# Reading a nanobody interface with FliS

The target is the flagellar protein FliS from Planctomycetota, and the binder is a nanobody. Every structure and binding effect described here is a computed prediction, not a measurement.

Target sequence: MSQLGIYRKQSLSGGWTRIEMLVQIYDRAIASLDICCDALANGDNSLFSRHLIISQKAIVALHAGLKPEEDEVAYNVARLLHFVVVSIGEGRFADASRILKQLRSGFAAIIEEANQLEREGKIPAMASHDSYQSTA

Starting nanobody: EVQLVESGGGLVQTGGSLRLSCTASGSISIFLEMGWYRQVPGTQYELVAGIILDDITHYEDSVKGRFTISRDNAKNTLYLQMNSLKPEDTGMYYCAGLNPVTLRTSWGQGTQVTVSS

A model of the two together, with the target as the first chain:
């Protein structure tokens, strides 16, 4: 019972691009939160406001792709994403970024394993209808 | 496998205090988050307080200002200081650690907290 089970099922259903897209959404949120920190330090309110919105939209997309009622890992990720949103609302952008970085590293670690299983033919190459557009 | 053992529960009157301890069989710094959950029988577990990445604390709204989570890495121990206890705080309290790789929770056996009127 591993985190990999969720990602392998998604990969089998929609291919590796969905997991890679998930990691890219994490990266976008992280980068924008780090920019928020720098923009505040430099007094650049326009840059701050723009990246605040970008980070919030990315985090909403990450949260929307979870089904916390169906899986323990999805529940834990959703709960942590909720706390990230709370932290952002309280101005704790560095805390939010650090949490996202840990979550991102966990997902990134399994991308290569999932890609290898697909290359070896141990994961069916054909997509199923339940996998299309099932993740954010 | 790191095992978690809670202690410090008991019966206390409204307005009283308790300090819960959770001792780990290994390093608690391996967890992404350590926290305290509680459950009234027949209900879902509810996160009471957590500490993420050693220093990011958060609390359920109903306990903010009354409860304090802390940790001592040298002793592999997590604490929950509970002040101004209310009957609504009654429940079984569980220590929990979130694995950073699997994102699954390791649970202790629980310690009963009962707050009388």
């Amino acid at each position: 019972m591993s985190q990999l089970g969720i990602y392998r099922k998604q990969s089998l259903s929609g291919g590796w691009t969905r997991i890679e897209m998930l990691v890219q959404i994490y990266d976008r949120a992280i980068a924008s939160l780090d920019i928020c920190c720098d923009a505040l330090a430099n007094g650049d309110n326009s840059l701050f406001s723009r990246h605040l919105i970008i980070s919030q939209k990315a985090i909403v997309a990450l949260h929307a792709g979870l089904k916390p009622e169906e899986d323990e890992v999805a529940y834990n990720v959703a709960r942590l994403l909720h706390f990230v949103v709370v932290s952002i609302g309280e101005g704790r952008f560095a805390d939010a970024s650090r949490i996202l970085k840990q979550l991102r590293s966990g997902f990134a670690a399994i991308i290569e394993e999932a890609n290898q299983l697909e290359r070896e033919g141990k994961i069916p190459a054909m997509a199923s209808h339940d996998s299309y557009q099932s993740t954010a | 496998e790191v095992q978690l053992v809670e202690s410090g529960g008991g019966l206390v009157q409204t307005g009283g205090s308790l300090r819960l301890s959770c001792t780990a069989s290994g390093s608690i710094s391996i967890f992404l988050e350590m926290g305290w959950y509680r459950q009234v029988p027949g209900t879902q577990y509810e996160l009471v307080a957590g500490i993420i990445l050693d220093d990011i604390t958060h609390y359920e709204d109903s306990v903010k200002g009354r409860f304090t989570i802390s940790r001592d890495n040298a002793k592999n121990t997590l604490y929950l200081q509970m002040n101004s206890l209310k009957p609504e705080d009654t429940g079984m309290y569980y220590c929990a650690g979130l694995n950073p790789v699997t994102l699954r929770t390791s649970w202790g056996q629980g310690t009963q907290v009962t707050v009388s009127s």

Numbering is sequential along each chain, with no antibody scheme applied.

The starting design sits against a mostly helical surface. Its CDR2 residues I52, L53, I56 and H58 lie around target F83 and I99, while D55 pairs with target R98. In CDR1, L32 touches target Q102 and E33 pairs with target R79. CDR3 meets target E72, V73, N76 and L80, among others. Each trial alters the parent, meaning the best design so far.

## Trial 1: L103F

Binder L103, in CDR3, touches target Q3, V73 and the target's own L103, and its backbone hydrogen-bonds to N76. What does phenylalanine do here?

Prediction: It outperforms leucine in silico and joins the parent. The ring keeps the backbone bond and the contacts with target V73 and L103, trading Q3 for V77, G106 and F107. It probably fills this hydrophobic patch more completely.

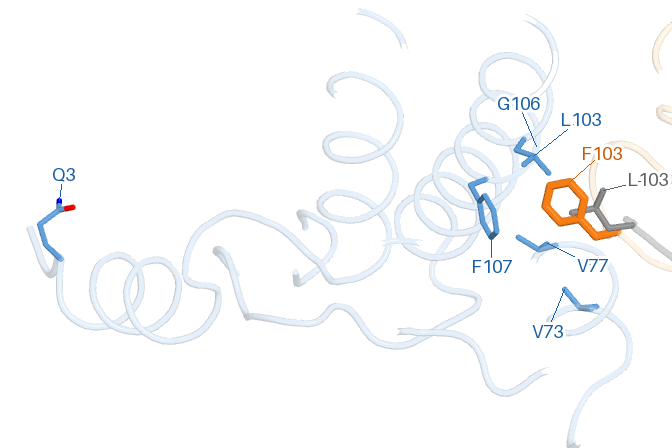
L103F beside target V73, V77, L103 and F107, with the old side chain gray, the new one orange and target residues blue. Throughout, dashed lines are the polar contacts of just the one model drawn; the description keeps to bonds found in a majority of the models.

## Trial 2: I56E

In CDR2, binder I56 rests on target F83, D95 and I99. How does glutamate compare?

Prediction: Binding is predicted to weaken greatly. E56 forms salt bridges with target R92 and R98, but loses I99 and comes close to the like-charged D95. Repulsion and lost hydrophobic packing seem to outweigh the new pairings.

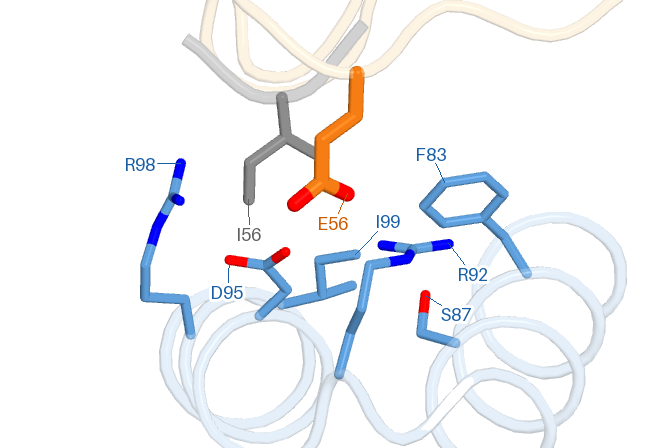
I56E with target F83, R92, D95, R98 and I99.

## Trial 3: N99H and V101R

Binder N99 has no steady target contact, and its CDR3 neighbor V101 only grazes target G106 and A109. What follows from histidine and arginine?

Prediction: The calculation favors the pair, and both changes are carried forward. H99 still lacks a steady partner and R101 grazes the same residues, so the contacts do not explain the gain.

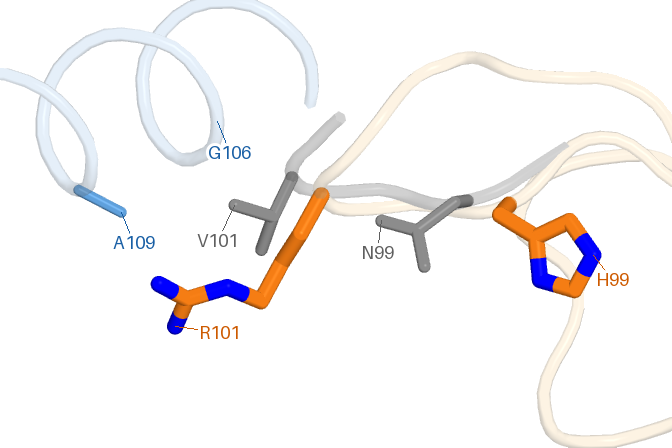
N99H and V101R with target G106 and A109.

## Trial 4: L32V and D55Y

Binder L32 touches target Q102, and D55 forms a salt bridge with target R98. How do valine and tyrosine fare?

Prediction: The variant underperforms badly in silico, and no reliable binding arrangement emerges. Tyrosine cannot supply the negative charge and valine has less reach, but either change could be responsible.

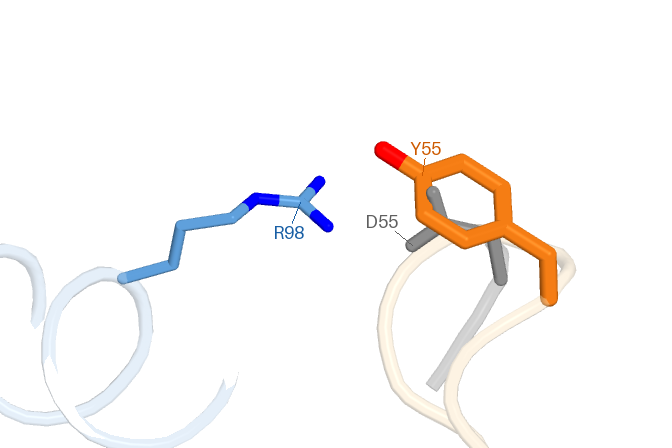
D55Y near target R98, with the variant laid onto the earlier design's pose.

## Trial 5: E33D and F103W

Binder E33 pairs with target R79, while F103 occupies the patch around target V77 and F107. What happens with a shorter acid and a larger ring?

Prediction: The combination is strongly disfavored, although D33 keeps the salt bridge and W103 keeps the ring's contacts. Elsewhere, binder L47 moves from target R79 to F83, I56 loses F83, and L32 gains L80. This suggests a shifted fit, which cannot be assigned to either change alone.

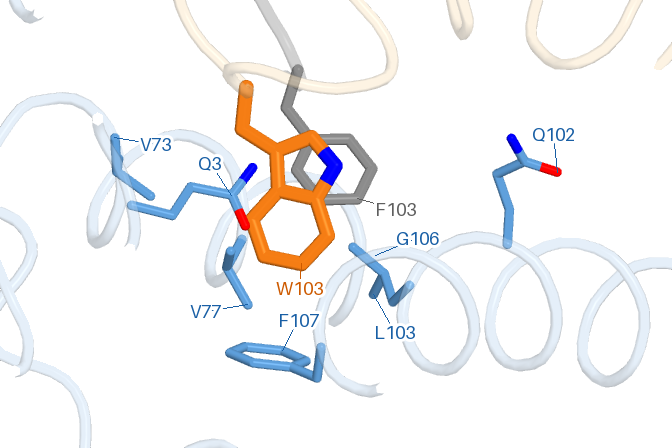
F103W with target V73, V77, L103, G106 and F107.

## Trial 6: L32F

Binder L32 lies against target Q102. What is the effect of phenylalanine at this CDR1 position?

Prediction: The change is predicted to be tolerated, with no clear gain, so the parent stays. F32 reaches target L80, I99 and L103 as well as Q102. There appears to be room for a ring, but extra contacts need not make a better design.

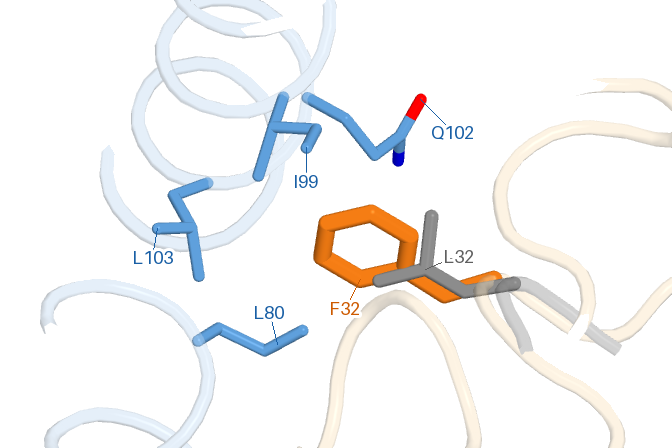
L32F with target L80, I99, Q102 and L103.

## Trial 7: E33M

Binder E33 forms a salt bridge with target R79. How does uncharged methionine perform in its place?

Prediction: The calculation heavily disfavors it. M33 settles against target F83 and the salt bridge disappears, while binder L47 and I56 shift as in trial 5. The charge pair probably matters, though that trial shows that keeping it is no guarantee.

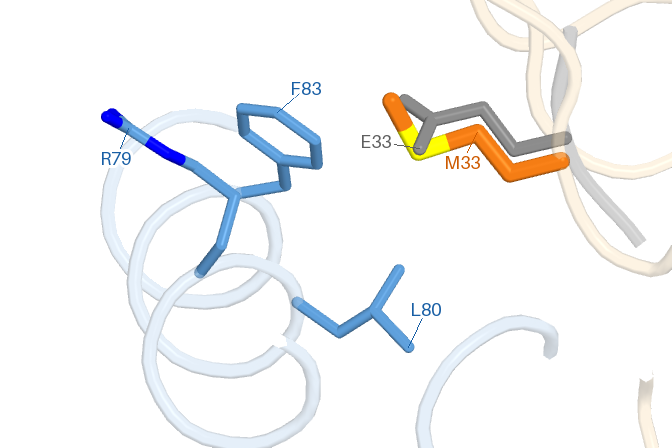
E33M with target R79, L80 and F83.

## Trial 8: L32N and T105Y

Binder L32 contacts target Q102. In CDR3, T105 hydrogen-bonds to target N76 and, through its backbone, to E72. What do asparagine and tyrosine bring?

Prediction: Together they are predicted to be very damaging, and the model cannot place the binder with confidence. Asparagine removes a hydrophobic side chain and tyrosine may crowd a close polar contact, but their effects are not separated.

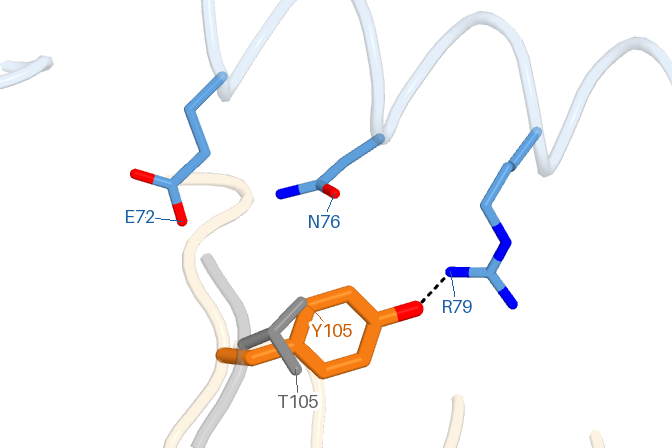
T105Y with target E72, N76 and R79.

## Trial 9: I28L and P100K

Binder I28, in CDR1, has no steady target contact, and P100, in CDR3, brushes target G106. How does the design respond to leucine and lysine?

Prediction: The pair is predicted to strengthen binding, and both enter the parent. L28 remains without a steady contact, and K100 only brushes target Q102 and G106. Binder L32 gains target L80, while framework residues Y37 and L47 lose R79. A subtle repositioning may help, but the contacts give no clear cause.

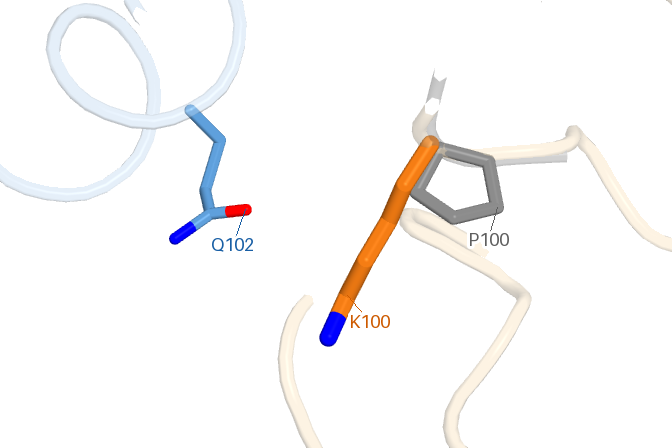
P100K with target Q102.

## Trial 10: R104S

In CDR3, binder R104 lies against target E72 and V73 and forms a salt bridge with E72. What does serine do?

Prediction: Serine underperforms in silico. It makes only glancing contact with target E72, V73 and N76. A new backbone hydrogen bond from binder T102 to target Q3 apparently cannot repay the lost charge and packing.

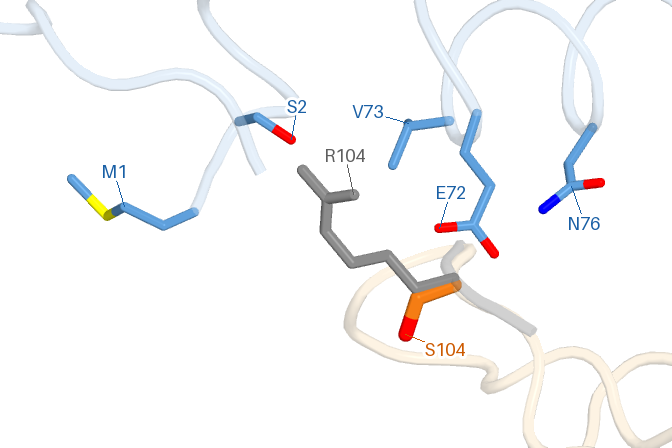
R104S with target E72, V73 and N76.

## Trial 11: T102S

Binder T102, also in CDR3, just brushes target V73. What comes of removing its methyl group?

Prediction: The calculation rates it about level with the parent, which is retained. S102 makes a backbone hydrogen bond to target Q3. The methyl group seems to contribute little, and the new bond brings no evident net benefit.

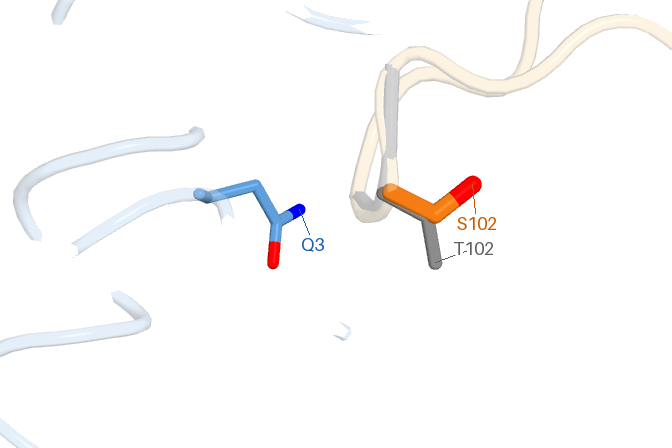
T102S with target Q3.

## Trial 12: I56M and L98S

Binder I56 meets target F83, D95 and I99, while L98, in CDR3, rests on target N76 and L80. How do methionine and serine compare?

Prediction: Much weaker binding is expected. M56 keeps isoleucine's partners, but S98 loses L80 and scarcely reaches N76. Binder I52 gains target L80 and K100 moves closer to Q102. The missing leucine is the likelier cause, though neither change is tested alone.

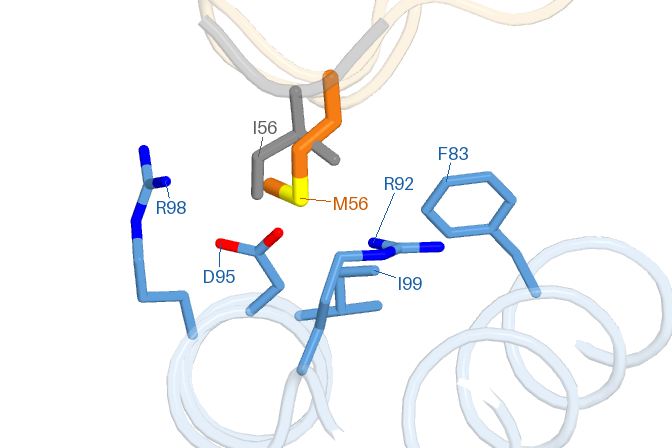
I56M with target F83, D95 and I99.

## Trial 13: I56T and R104A

Binder I56 sits on target F83, D95 and I99, and R104 pairs with target E72. What is the result with threonine and alanine?

Prediction: The variant is sharply disfavored. T56 retains only F83, and A104 loses the salt bridge, just grazing V73 and N76. Binder Y37 and L47 regain target R79 and L53 regains I99, but two thinned contact sites probably cost more.

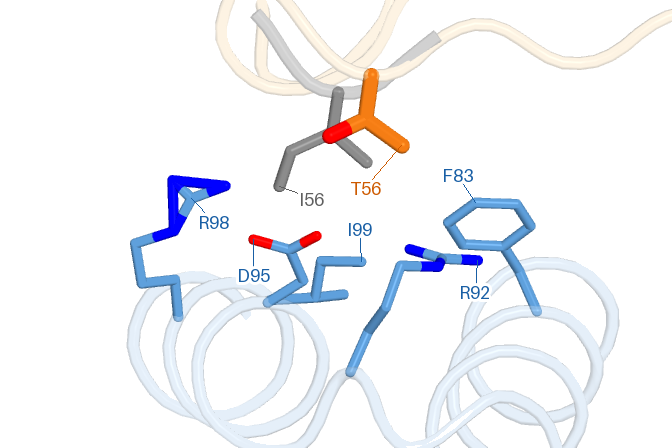
I56T with target F83, D95 and I99.

## Trial 14: L32E

In the present parent, binder L32 touches target L80 and Q102. How does glutamate fare there?

Prediction: It is predicted to weaken binding severely, although it touches the same residues. A charge beside hydrophobic L80, with no salt bridge to offset it, is probably costly. That fits the tolerance of phenylalanine in trial 6.

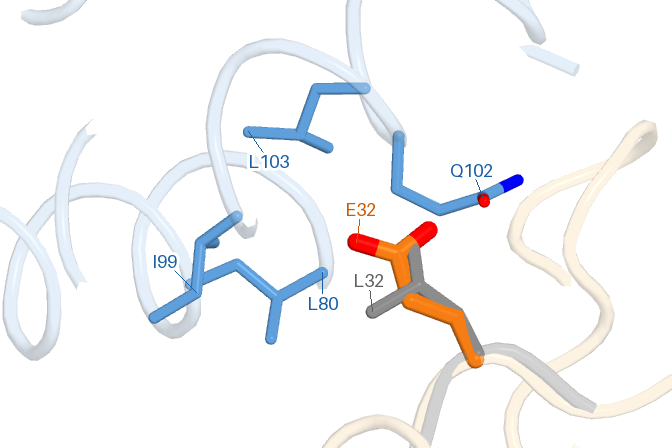
L32E with target L80, I99, Q102 and L103.

## Trial 15: L32Y and L53G

Binder L32 contacts target L80 and Q102, and L53, in CDR2, lies on target R98 and Q102. What happens with tyrosine and glycine?

Prediction: The parent outperforms this variant by a wide margin in silico. Y32 keeps leucine's partners, but G53 hardly reaches R98, and binder F103 loses target V77 and F107. Since position 32 accepts phenylalanine, the missing L53 side chain is a plausible cause, though tyrosine's hydroxyl may also matter.

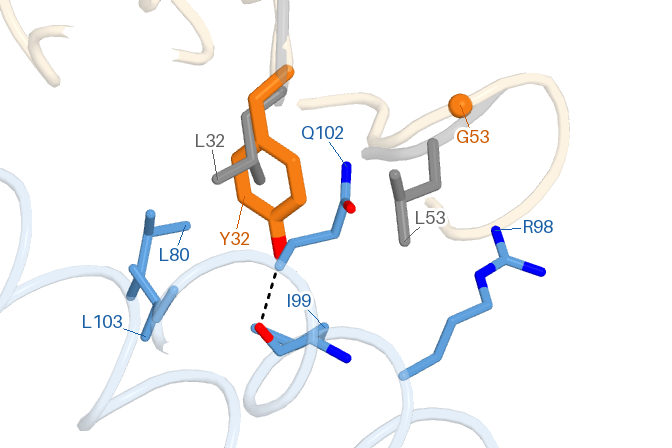
L32Y and L53G with target L80, R98, I99 and Q102.

## Trial 16: L98K and T105L

Binder L98 rests on target N76 and L80, and T105 hydrogen-bonds to target E72 and N76. What do lysine and leucine do?

Prediction: The pair is predicted to be highly damaging, and no dependable pose is found. Lysine would bring a charge near target L80 and the like-charged R79, while leucine lacks threonine's hydroxyl. Either could disrupt the fit.

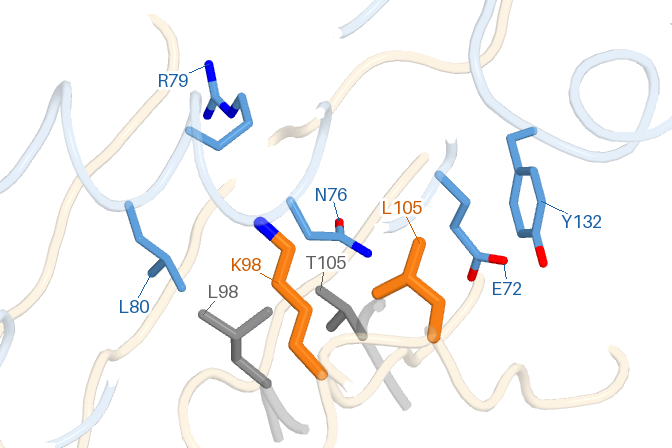
L98K and T105L with target E72, N76, R79 and L80.

## Trial 17: I52F and D55L

In CDR2, binder I52 meets target F83 and I99, and D55 pairs with target R98. How do phenylalanine and leucine perform?

Prediction: They underperform markedly in silico. F52 keeps I99 but trades F83 for L80 and Q102, and L55 only skims R98. Binder L32 also loses target L80, and L53 loses R98. Both the lost salt bridge and displacement by the ring may contribute.

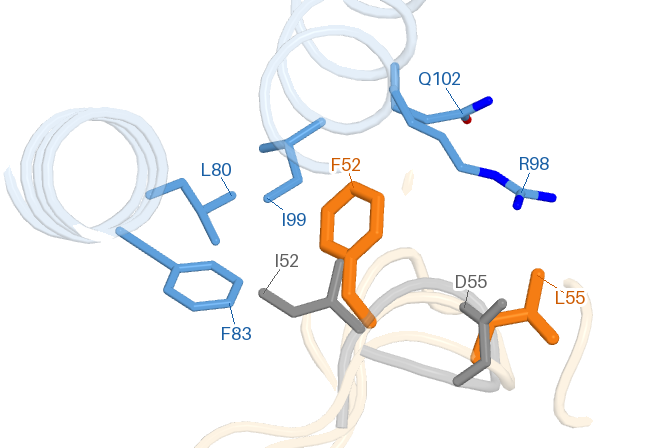
I52F and D55L with target L80, F83, R98, I99 and Q102.

## Trial 18: E33Y and L98W

Binder E33 pairs with target R79, and L98 contacts the nearby target N76 and L80. What is the effect of tyrosine and tryptophan?

Prediction: The calculation strongly disfavors them and leaves the binder's position uncertain. Loss of the acid is consistent with trial 7, and two large rings may also overcrowd this region.

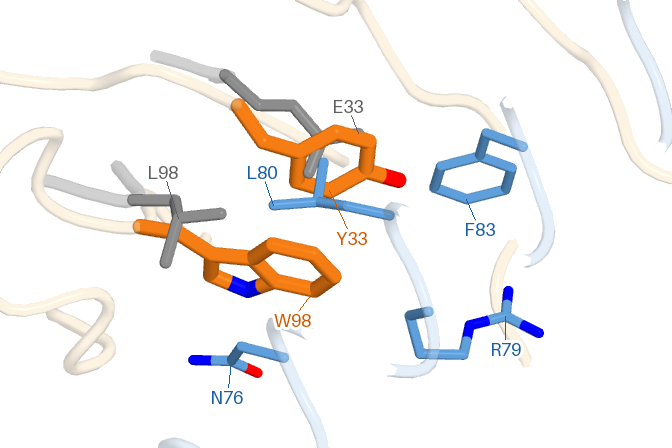
E33Y and L98W with target N76, R79, L80 and F83.

## The resulting design

The best design is the parent from trial 9, carrying I28L, N99H, P100K, V101R and L103F. It far outperforms the starting nanobody in silico, and its interface is modelled with confidence.

Final nanobody: EVQLVESGGGLVQTGGSLRLSCTASGSLSIFLEMGWYRQVPGTQYELVAGIILDDITHYEDSVKGRFTISRDNAKNTLYLQMNSLKPEDTGMYYCAGLHKRTFRTSWGQGTQVTVSS

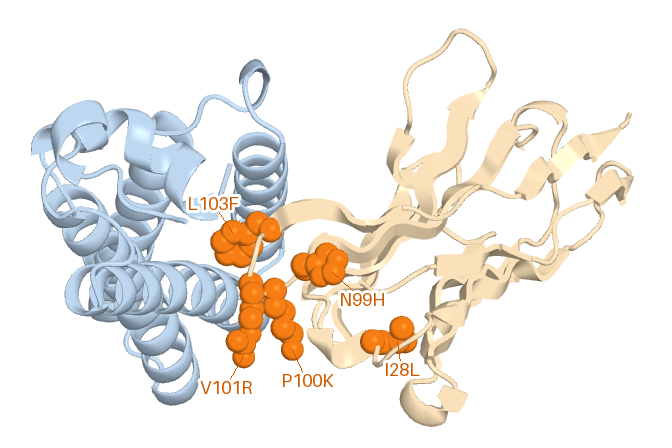
The final complex, with the target pale blue, the binder pale orange and side chains that differ from the start shown as orange spheres.

## What this target wants from a binder

The predictions favor hydrophobic packing on the FliS helices, flanked by matched charges. Phenylalanine at binder position 103 suits the patch formed by target V73, V77, L103, G106 and F107. Position 32 takes leucine or phenylalanine near target L80 and Q102. The favored design also keeps I52 and I56 on target F83 and I99, H58 on F83, L53 on R98 and Q102, and L98 on N76 and L80.

Around this packing, the predictions favor binder E33 opposite target R79, D55 opposite R98, and R104 opposite E72, with T105 hydrogen-bonding to E72 and N76. Support is most direct for E33 and R104. Binder I52, L53, D55, L98 and T105 are changed only in pairs, so their individual importance is less certain. Positions 28 and 99 to 102 touch the target lightly or not at all and accept the substitutions tried.

The calculations argue against glutamate at binder positions 32 and 56, against removing the charges at 33 and 104, and, more tentatively, against shrinking L53 or L98. A new contact or salt bridge is not enough if it costs the packing or charge balance already in place.